# What does a mixed greasy and basic surface ask of a two-helix grip?

How can one small protein satisfy leucines, arginines and histidines that sit side by side? That is the problem posed by this site on a MobA-like NTP transferase domain from Tumebacillus. The binder is a 64-residue minibinder that meets it mainly with its second and third helices. Structures and outcomes alike are computed, not measured: each substitution's effect is inferred from how favorably a structure prediction model rates the interface.

Target sequence: MIVCVYLAAGLSTRLQGRKLLLPFEGKPLGSWALQAAMKSRVEEIVVVTREEGIPDWMSEFETHATHMSHAPHAPNASNAPHASTPSPRLTCLPSPNSHLGQSHSVIAGVRAAQARGASAVLLLLADQPLVTVEMINRLLDAYQSADPTPPFAAASCEGIARPPCIISQTLFPELLALSGDQGARKLLRAGEGLRLPFDDPLPFFDVDTAEDYHSLLHQTKRV

Starting binder, the first parent: MKKLLSAEEGFKLLDEAYENGYTEEEIFDLYEKSEFINEKDFDKFFDRMVKIMMKIEEEERKKQ

A model of the two together, with the target as the first chain:
Amino acid sequence: MIVCVYLAAGLSTRLQGRKLLLPFEGKPLGSWALQAAMKSRVEEIVVVTREEGIPDWMSEFETHATHMSHAPHAPNASNAPHASTPSPRLTCLPSPNSHLGQSHSVIAGVRAAQARGASAVLLLLADQPLVTVEMINRLLDAYQSADPTPPFAAASCEGIARPPCIISQTLFPELLALSGDQGARKLLRAGEGLRLPFDDPLPFFDVDTAEDYHSLLHQTKRV
Amino acid sequence: MKKLLSAEEGFKLLDEAYENGYTEEEIFDLYEKSEFINEKDFDKFFDRMVKIMMKIEEEERKKQ
């Protein structure tokens, strides 16, 4: 089982802490890649957040979400029909230590996936609003059809492997050993795995600064 | 050198910019040019700025 770890607990700065609320195409910036994950073939999504509860930027998904901090006994799938489950199970996981660096968000998400019996994690970044359902499904297909099971399957653009990516449980010890601002890119740079090329660089655009947000607004208007 | 703003002063700046036909990007530029007395006033400003920007986006969609 592959668990999506949706990384939404960025560093605590004025813009960084609130960038996911910025408007883009009529919705919060942070909601777009989550919508793509919700429409993909992934079955479970853990949203790693800084705050308790359901963040405002994901309010449209509130009816699908449960809280980890409120669930010492909460049944997560008790209302799901056993014949079909059209939407992924969505859970919010507060990670108060994520202000200390991205590694803390990754570690929290991987531990939650392990607790769910995950054989791999799909890492998605909330600040990549242009990630598509097709990208996610191609990564899922490539990872699941590979024999033997690869250590990872990562999107690649211009020869650079980066999120979105699927990382096998065989690499969970390396993910749990990250520190500071380290993220998954460290593993993708040096390791052996599947690298799926994508010609369009636009889905990999991440919004970190005010300049990035300006660029995002201009890019969509020109297209 | 920037003046430190209260939330109320920030709201006035945003509302006047909206009334004068500022674009979404120009509204966001006011955030970049502004500093606030404290984090609470900043948070209030940011929330109102986002609401105004969303309103501009909605108005643009209705023109289409």

On the target, Arg14, Leu15 and the loop from Leu22 to Pro28 lie near two helical stretches, one carrying Arg18 and Leu21, the other Ala210, Tyr213, His214, Leu217 and His218. Each mutant below is compared with the parent of the moment, which changes only when a mutant replaces it.

## 1. Glu25Lys/Glu32Asn

What happens when two acids on binder helix 2 become a base and a neutral amide?

Result: The pair is predicted to be strongly damaging, and the parent stays. Glu25 hydrogen-bonds to and packs against target His214 and His218; Lys25 only packs on His214. Glu32 packs on Ala210 and hydrogen-bonds to His214, while Asn32 scarcely meets Ala210. Putting a positive charge beside histidines may contribute, but the two substitutions are not separated.

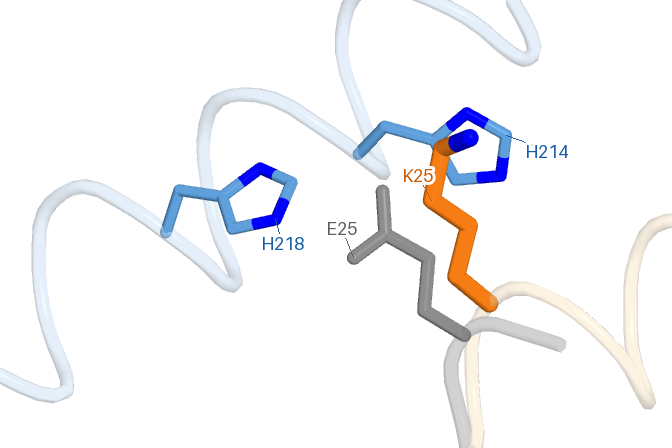
Close-up of Glu25Lys with target His214 and His218; the old side chain is gray, the new one orange and the target blue. The close-ups each come from a single predicted structure, whose polar contacts are dashed; the text goes by what most predictions agree on, which may be fewer bonds.

## 2. Glu25Ile/Phe46Leu

Can helix 2 take a greasy residue at 25 while Phe46, on helix 3, becomes a smaller one?

Result: A large predicted loss; the parent is kept. In the parent, Glu25 engages His214 and His218, and Phe46 packs on Arg18, Leu21 and Leu22. The mutant's modelled pose is too uncertain for its contacts to be read, so they cannot explain the loss or divide it between the substitutions.

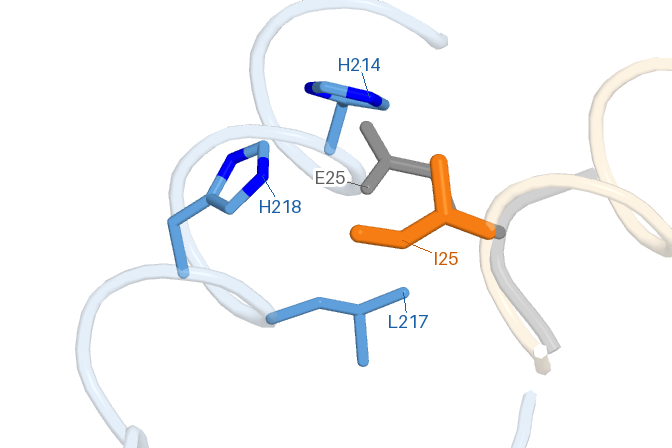
Close-up of Glu25Ile with target His214, Leu217 and His218.

## 3. Glu57Trp

What does a large aromatic do at position 57, towards the end of binder helix 3?

Result: This mutant shows a predicted gain and becomes the parent. The Glu57 side chain hydrogen-bonds to the backbone of target Gly26; Trp57 instead packs on Glu25 and Gly26 of the target. The broader aromatic surface probably suits this loop better than the single polar contact, even though binder Glu24 loses its hydrogen bond to Tyr213.

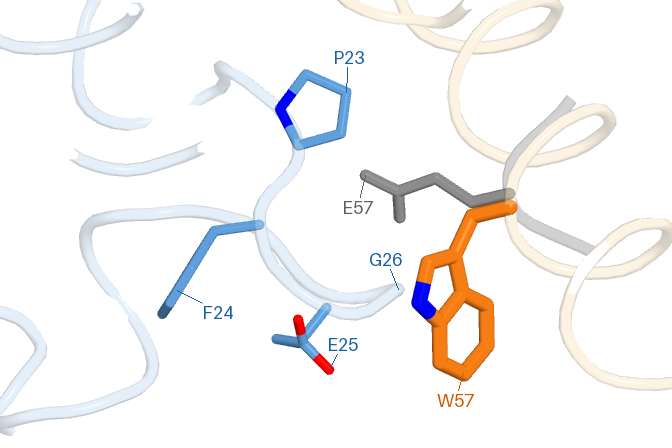
Close-up of Glu57Trp with target Pro23, Phe24, Glu25 and Gly26.

## 4. Met54Leu

How does leucine compare with methionine at position 54 of helix 3?

Result: The substitution is predicted to be tolerated, with next to no change, and the parent stays. Met54 packs on Pro23, Gly26, Lys27 and Pro28. Leu54 keeps Pro23 and Gly26 but not the other two. Both side chains are hydrophobic, which may be why the lost contacts cost so little.

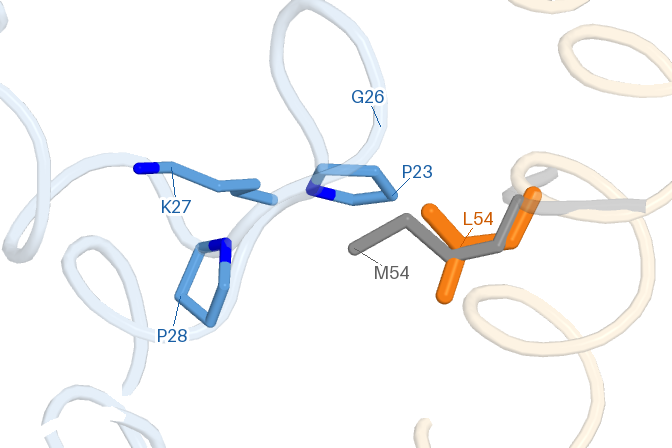
Close-up of Met54Leu with target Pro23, Gly26, Lys27 and Pro28.

## 5. Phe42Glu/Met54Tyr

What if helix 3 gains an acid at 42 and an aromatic at 54?

Result: Together these are predicted to be advantageous, and the mutant becomes the parent. Phe42 packs on Arg18; Glu42 still does, and adds salt bridges to Arg14 and Arg18. Tyr54 keeps Pro23, Gly26 and Lys27 but gives up Pro28. Binder Tyr31 and Ser34 also pick up contacts with Arg14. An acid facing two arginines is a sensible match, though the pair shares the credit.

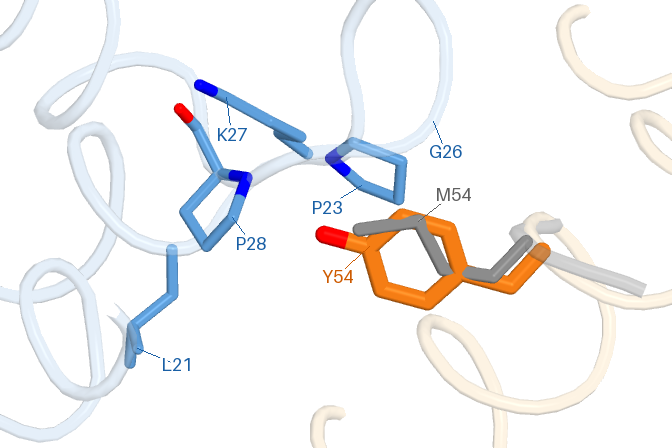
Close-up of Met54Tyr with target Leu21, Pro23, Gly26, Lys27 and Pro28.

## 6. Tyr31Gln/Met49His

Can position 31 on helix 2 trade its aromatic ring for an amide, with histidine at 49 on helix 3?

Result: A large predicted loss, so the parent remains. Tyr31 packs on Arg14 and hydrogen-bonds to it through both side chain and backbone; Gln31 only grazes Leu15. Met49 touches Leu22 lightly, and His49 holds nothing steadily. New contacts from Glu39 to Arg14 and Asp47 to Arg18 do not make up for this. Losing the aromatic surface at 31 may matter, but the effects remain joined.

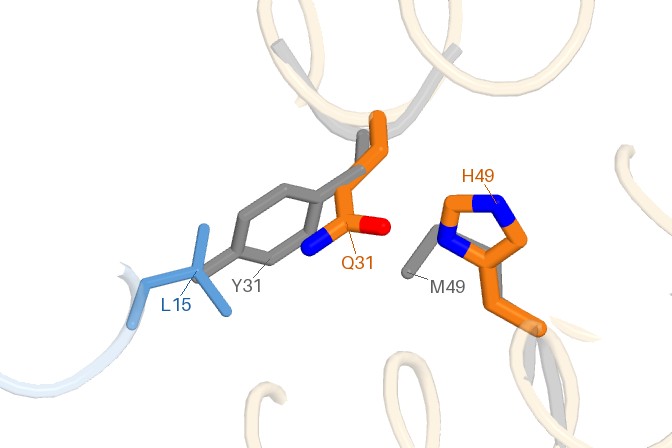
Close-up of Tyr31Gln/Met49His with target Leu15, the old binder laid onto the new pose.

## 7. Tyr31Trp/Glu32Met

How does helix 2 fare with a larger aromatic at 31 and a greasy side chain at 32?

Result: The pair brings a predicted gain, and this mutant is the next parent. Trp31 keeps the backbone hydrogen bond to Arg14 and packs on Arg14, Leu15 and Arg18. Met32 still packs on Ala210, loses the hydrogen bond to His214 and gains a backbone one to Arg14. The wider hydrophobic surface plausibly helps, but neither substitution can claim the gain alone.

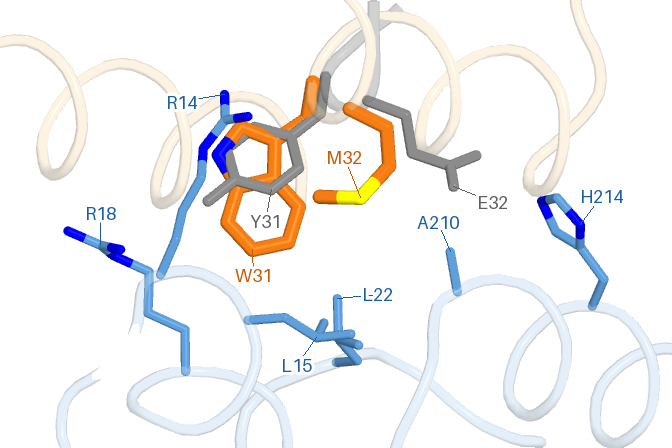
Close-up of Tyr31Trp/Glu32Met with target Arg14, Leu15, Arg18, Leu22, Ala210 and His214.

## 8. Glu25Ala

How much does the design depend on the Glu25 side chain?

Result: Very little, it seems: the substitution is predicted to be tolerated, and the parent stays. Glu25 packs on His214 and hydrogen-bonds to His218, whereas Ala25 makes only faint contact with His214 and Leu217. The likely reading is that Glu25's contacts add little to the predicted affinity.

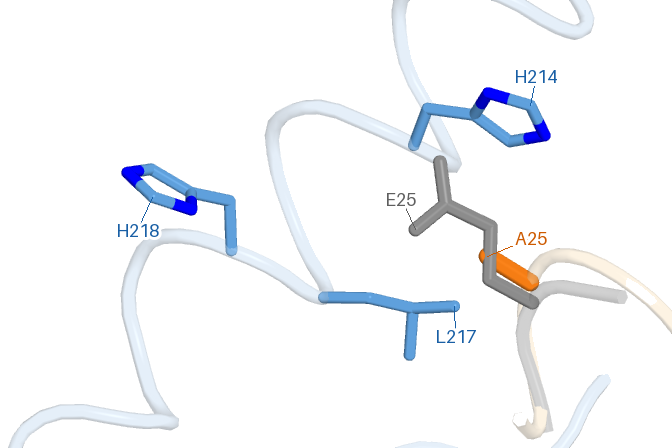
Close-up of Glu25Ala with target His214, Leu217 and His218.

## 9. Phe46Leu

Tested by itself, can leucine stand in for phenylalanine at 46 on helix 3?

Result: It is predicted to be damaging, and the parent stays. Phe46 packs on Arg18, Leu21 and Leu22; Leu46 keeps only Arg18. Binder Glu39 also loses its salt bridge with Arg18. The smaller, non-aromatic side chain probably covers too little of the leucine surface.

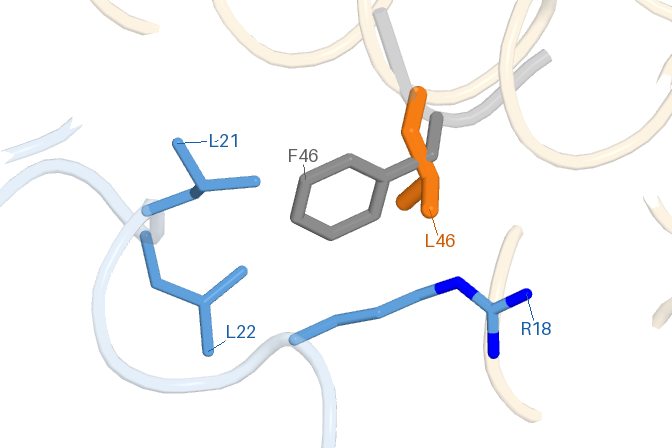
Close-up of Phe46Leu with target Arg18, Leu21 and Leu22.

## 10. Glu39Ala/Phe46Glu

What if helix 3 loses an acid at 39 and gains one at 46?

Result: The model gives a large predicted loss, and the parent is retained. Glu39 forms a salt bridge with Arg18 that Ala39 cannot. Glu46 does pair with Arg18, but drops the packing on Leu21 and Leu22, and binder Glu42 loses its own hold on Arg18. A charged side chain is a poor match for leucines, though Glu39Ala may share the blame.

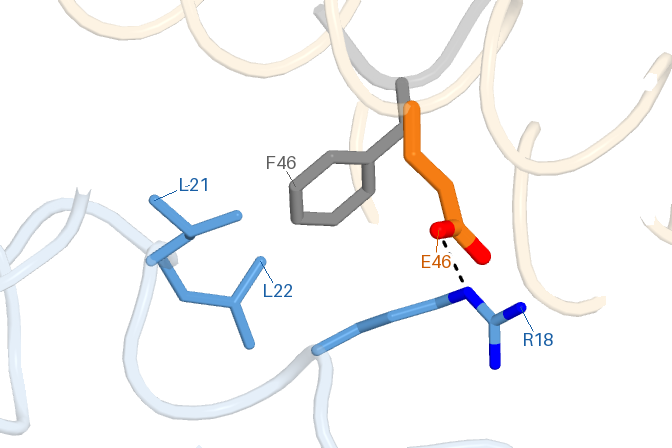
Close-up of Phe46Glu with target Arg18, Leu21 and Leu22.

## 11. Phe28Ile/Phe36Thr

Are two phenylalanines, one on helix 2 and one in the following loop, replaceable by smaller residues?

Result: Together the substitutions are predicted to be strongly damaging; the parent stands. Phe28 packs on Leu15, Leu22, Ala210, Tyr213 and His214, but Ile28 reaches only Tyr213. Phe36 merely brushes Arg14, and Thr36 has no steady contact. The lost aromatic surface at 28 is the likelier cause, though not an isolated one.

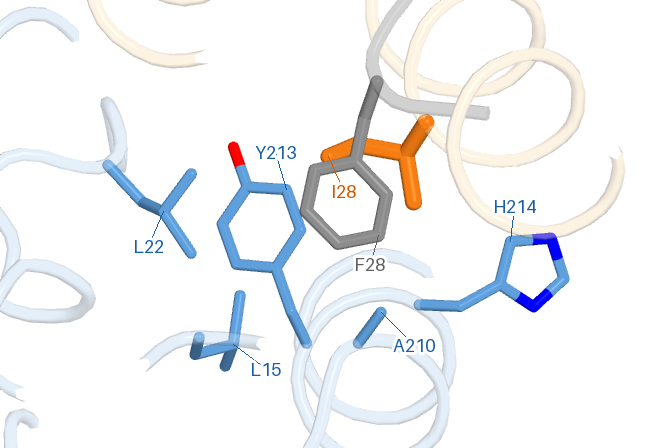
Close-up of Phe28Ile with target Leu15, Leu22, Ala210, Tyr213 and His214.

## 12. Met32Glu/Ser34Tyr

What does an acid at 32 do alongside a tyrosine at loop position 34?

Result: A large predicted loss, leaving the parent in place. Glu32 packs on Ala210 as Met32 does and gains a hydrogen bond to His214, but the backbone bond from 32 to Arg14 goes. Tyr34 keeps Ser34's backbone bond to Arg14. Trp31 also stops packing on Arg18. These modest shifts do not fully explain so large a drop, and the pair is unresolved.

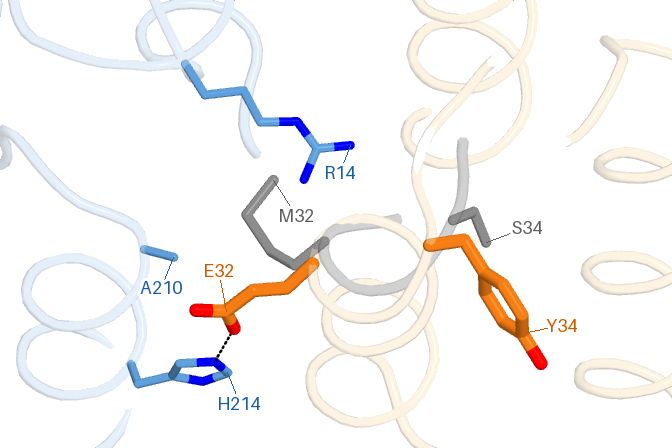
Close-up of Met32Glu/Ser34Tyr with target Arg14, Ala210 and His214.

## 13. Phe28Val/Trp31Phe

Can both aromatic positions on helix 2 be trimmed at once?

Result: The pair is predicted to be strongly damaging, and the parent stays. Val28 keeps only Tyr213 of Phe28's five partners. Phe31 retains the backbone hydrogen bond to Arg14 and the packing on it, but loses Leu15 and Arg18. Less hydrophobic surface at both sites plausibly explains the loss, without showing which matters more.

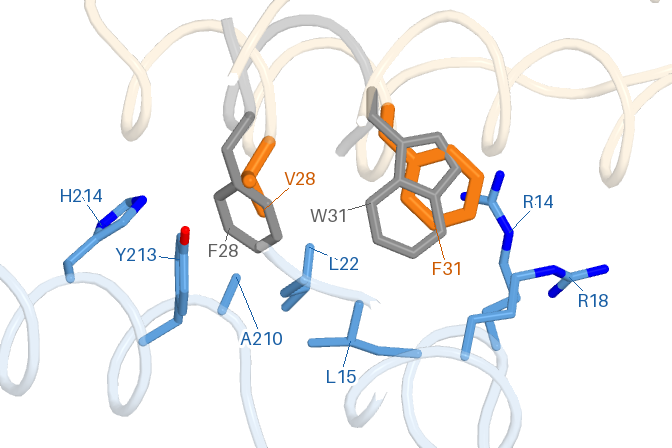
Close-up of Phe28Val/Trp31Phe with target Arg14, Leu15, Arg18, Leu22, Ala210, Tyr213 and His214.

## 14. Asp29Ala

What is the polar side chain at position 29 of helix 2 worth?

Result: A great deal, by this model: the lone substitution brings a large predicted loss, and the parent is kept. Asp29 hydrogen-bonds to His214; Ala29 hardly meets it. Contacts from Phe28 to Leu15, and from Trp31 and Glu39 to Arg18, disappear too. Alanine cannot supply the side-chain hydrogen bond, which is the simplest explanation.

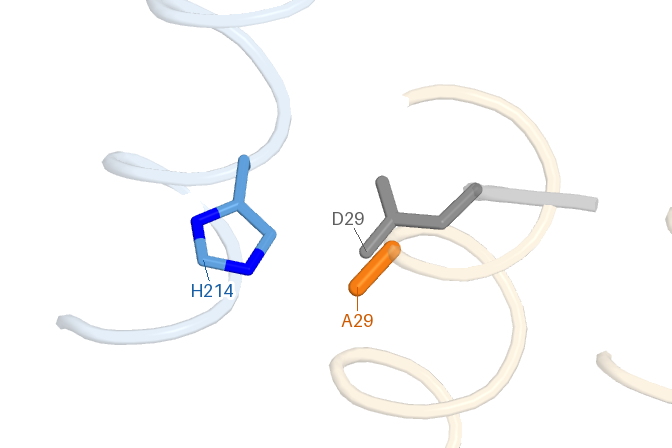
Close-up of Asp29Ala with target His214.

## 15. Phe28Trp/Tyr54Gln

Does a bigger aromatic at 28 work when 54 becomes an amide?

Result: The combination is predicted to be strongly damaging, so the parent remains. Trp28 keeps all five of Phe28's partners and adds a side-chain hydrogen bond to the backbone of Ala210. Gln54 loses Tyr54's packing on Pro23 and Lys27, keeping only Gly26. The lost aromatic surface at 54 may contribute, but the contacts do not settle which substitution is at fault.

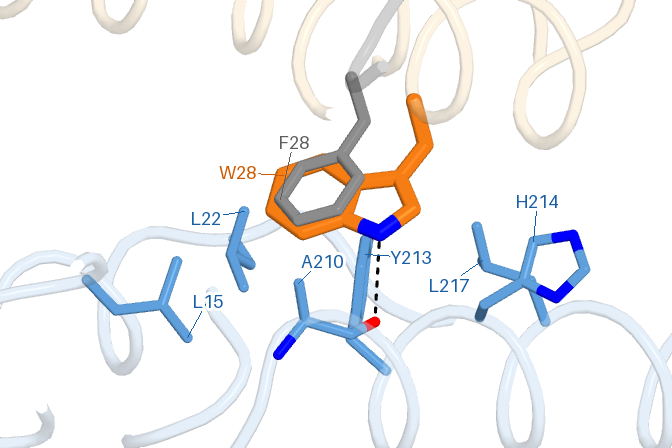
Close-up of Phe28Trp with target Leu15, Leu22, Ala210, Tyr213, His214 and Leu217.

## 16. Glu25Trp

Does position 25 reward a large aromatic?

Result: No real change is predicted; the substitution is tolerated and the parent stays. Trp25 packs on Ala210, Tyr213, His214, Leu217 and His218, far more than Glu25 touches. Yet Phe28 no longer packs on His214, and Asp29 loses its hydrogen bond there. The new packing and those losses may roughly cancel.

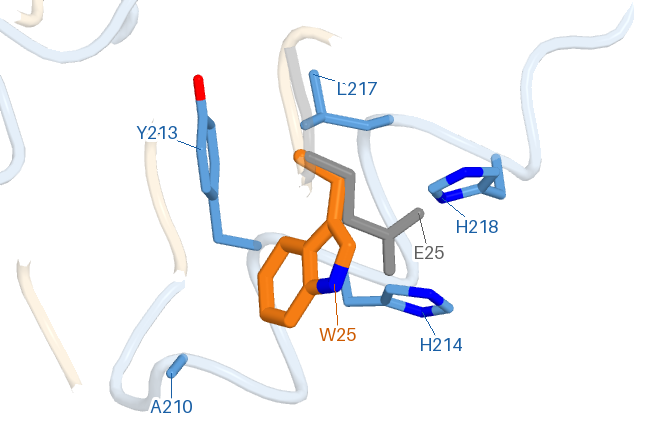
Close-up of Glu25Trp with target Ala210, Tyr213, His214, Leu217 and His218.

## 17. Glu25Asp/Asp29Asn

Can helix 2 take a shorter acid at 25 and a neutral amide at 29?

Result: The pair is predicted to be tolerated, about level with the parent, which stays. Asp25 hydrogen-bonds to and packs on both His214 and His218, and Asn29 keeps the hydrogen bond to His214. Preserving that polar contact probably matters more at 29 than carrying a full charge.

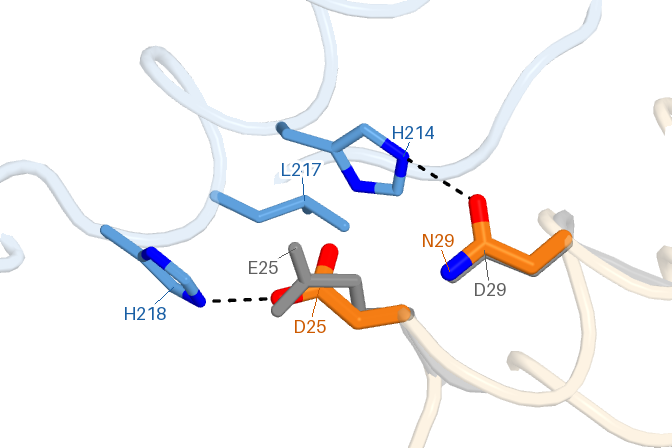
Close-up of Glu25Asp/Asp29Asn with target His214, Leu217 and His218.

## 18. Glu24Leu

Does swapping an acid for a greasy residue at 24, on helix 2, change anything?

Result: Hardly: it is predicted to be tolerated, and the parent stays. Glu24 only skims Pro23, and Leu24 only skims Leu217. With so little contact either way, a flat outcome is unsurprising.

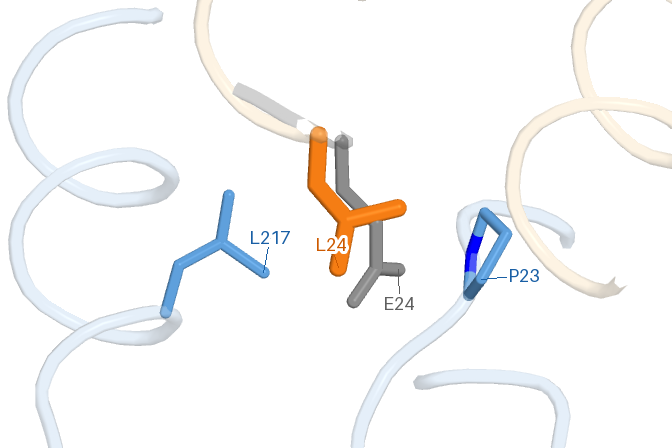
Close-up of Glu24Leu with target Pro23 and Leu217.

## What does this target want from a binder?

The best design is the parent that emerges from the Tyr31Trp/Glu32Met mutant. It also carries Phe42Glu, Met54Tyr and Glu57Trp, and it shows a large predicted gain over the start.

Final binder: MKKLLSAEEGFKLLDEAYENGYTEEEIFDLWMKSEFINEKDEDKFFDRMVKIMYKIWEEERKKQ

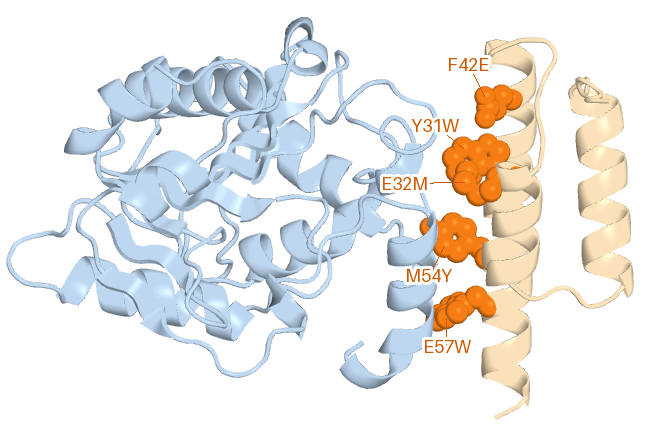
The whole final complex, with the target pale blue, the binder pale orange and the side chains that differ from the start as orange spheres.

Which positions carry the interface? The predictions favor large aromatics at 28, 31 and 46, facing the leucines and their neighbours. Leucine at 46 is damaging even alone; replacements at 28 and 31 are tried only in pairs, so their separate effects stay uncertain. Tryptophan at 57 is a gain by itself against the Gly26 loop. At 54, methionine and leucine are about equal; tyrosine arrives in a winning pair and glutamine in a losing one.

Where does polarity belong? Position 29 needs a side chain that can hydrogen-bond to His214: alanine fails, while asparagine is tolerated alongside Glu25Asp. Acids at 39, 42 and 43 pair with the target's arginines, though none is tested alone. At 32, methionine appears in a gain and glutamate in a loss, each time with a partner.

What is flexible, and what is best avoided? Position 24 accepts leucine, and 25 accepts alanine, tryptophan or, with Asp29Asn, aspartate. Lysine at 25 appears only in a losing pair, so a base beside the histidines is a doubtful choice. Above all, the predictions advise against shrinking the aromatic at 46 and, less certainly, against trimming those at 28 and 31 or placing a charge against the leucines.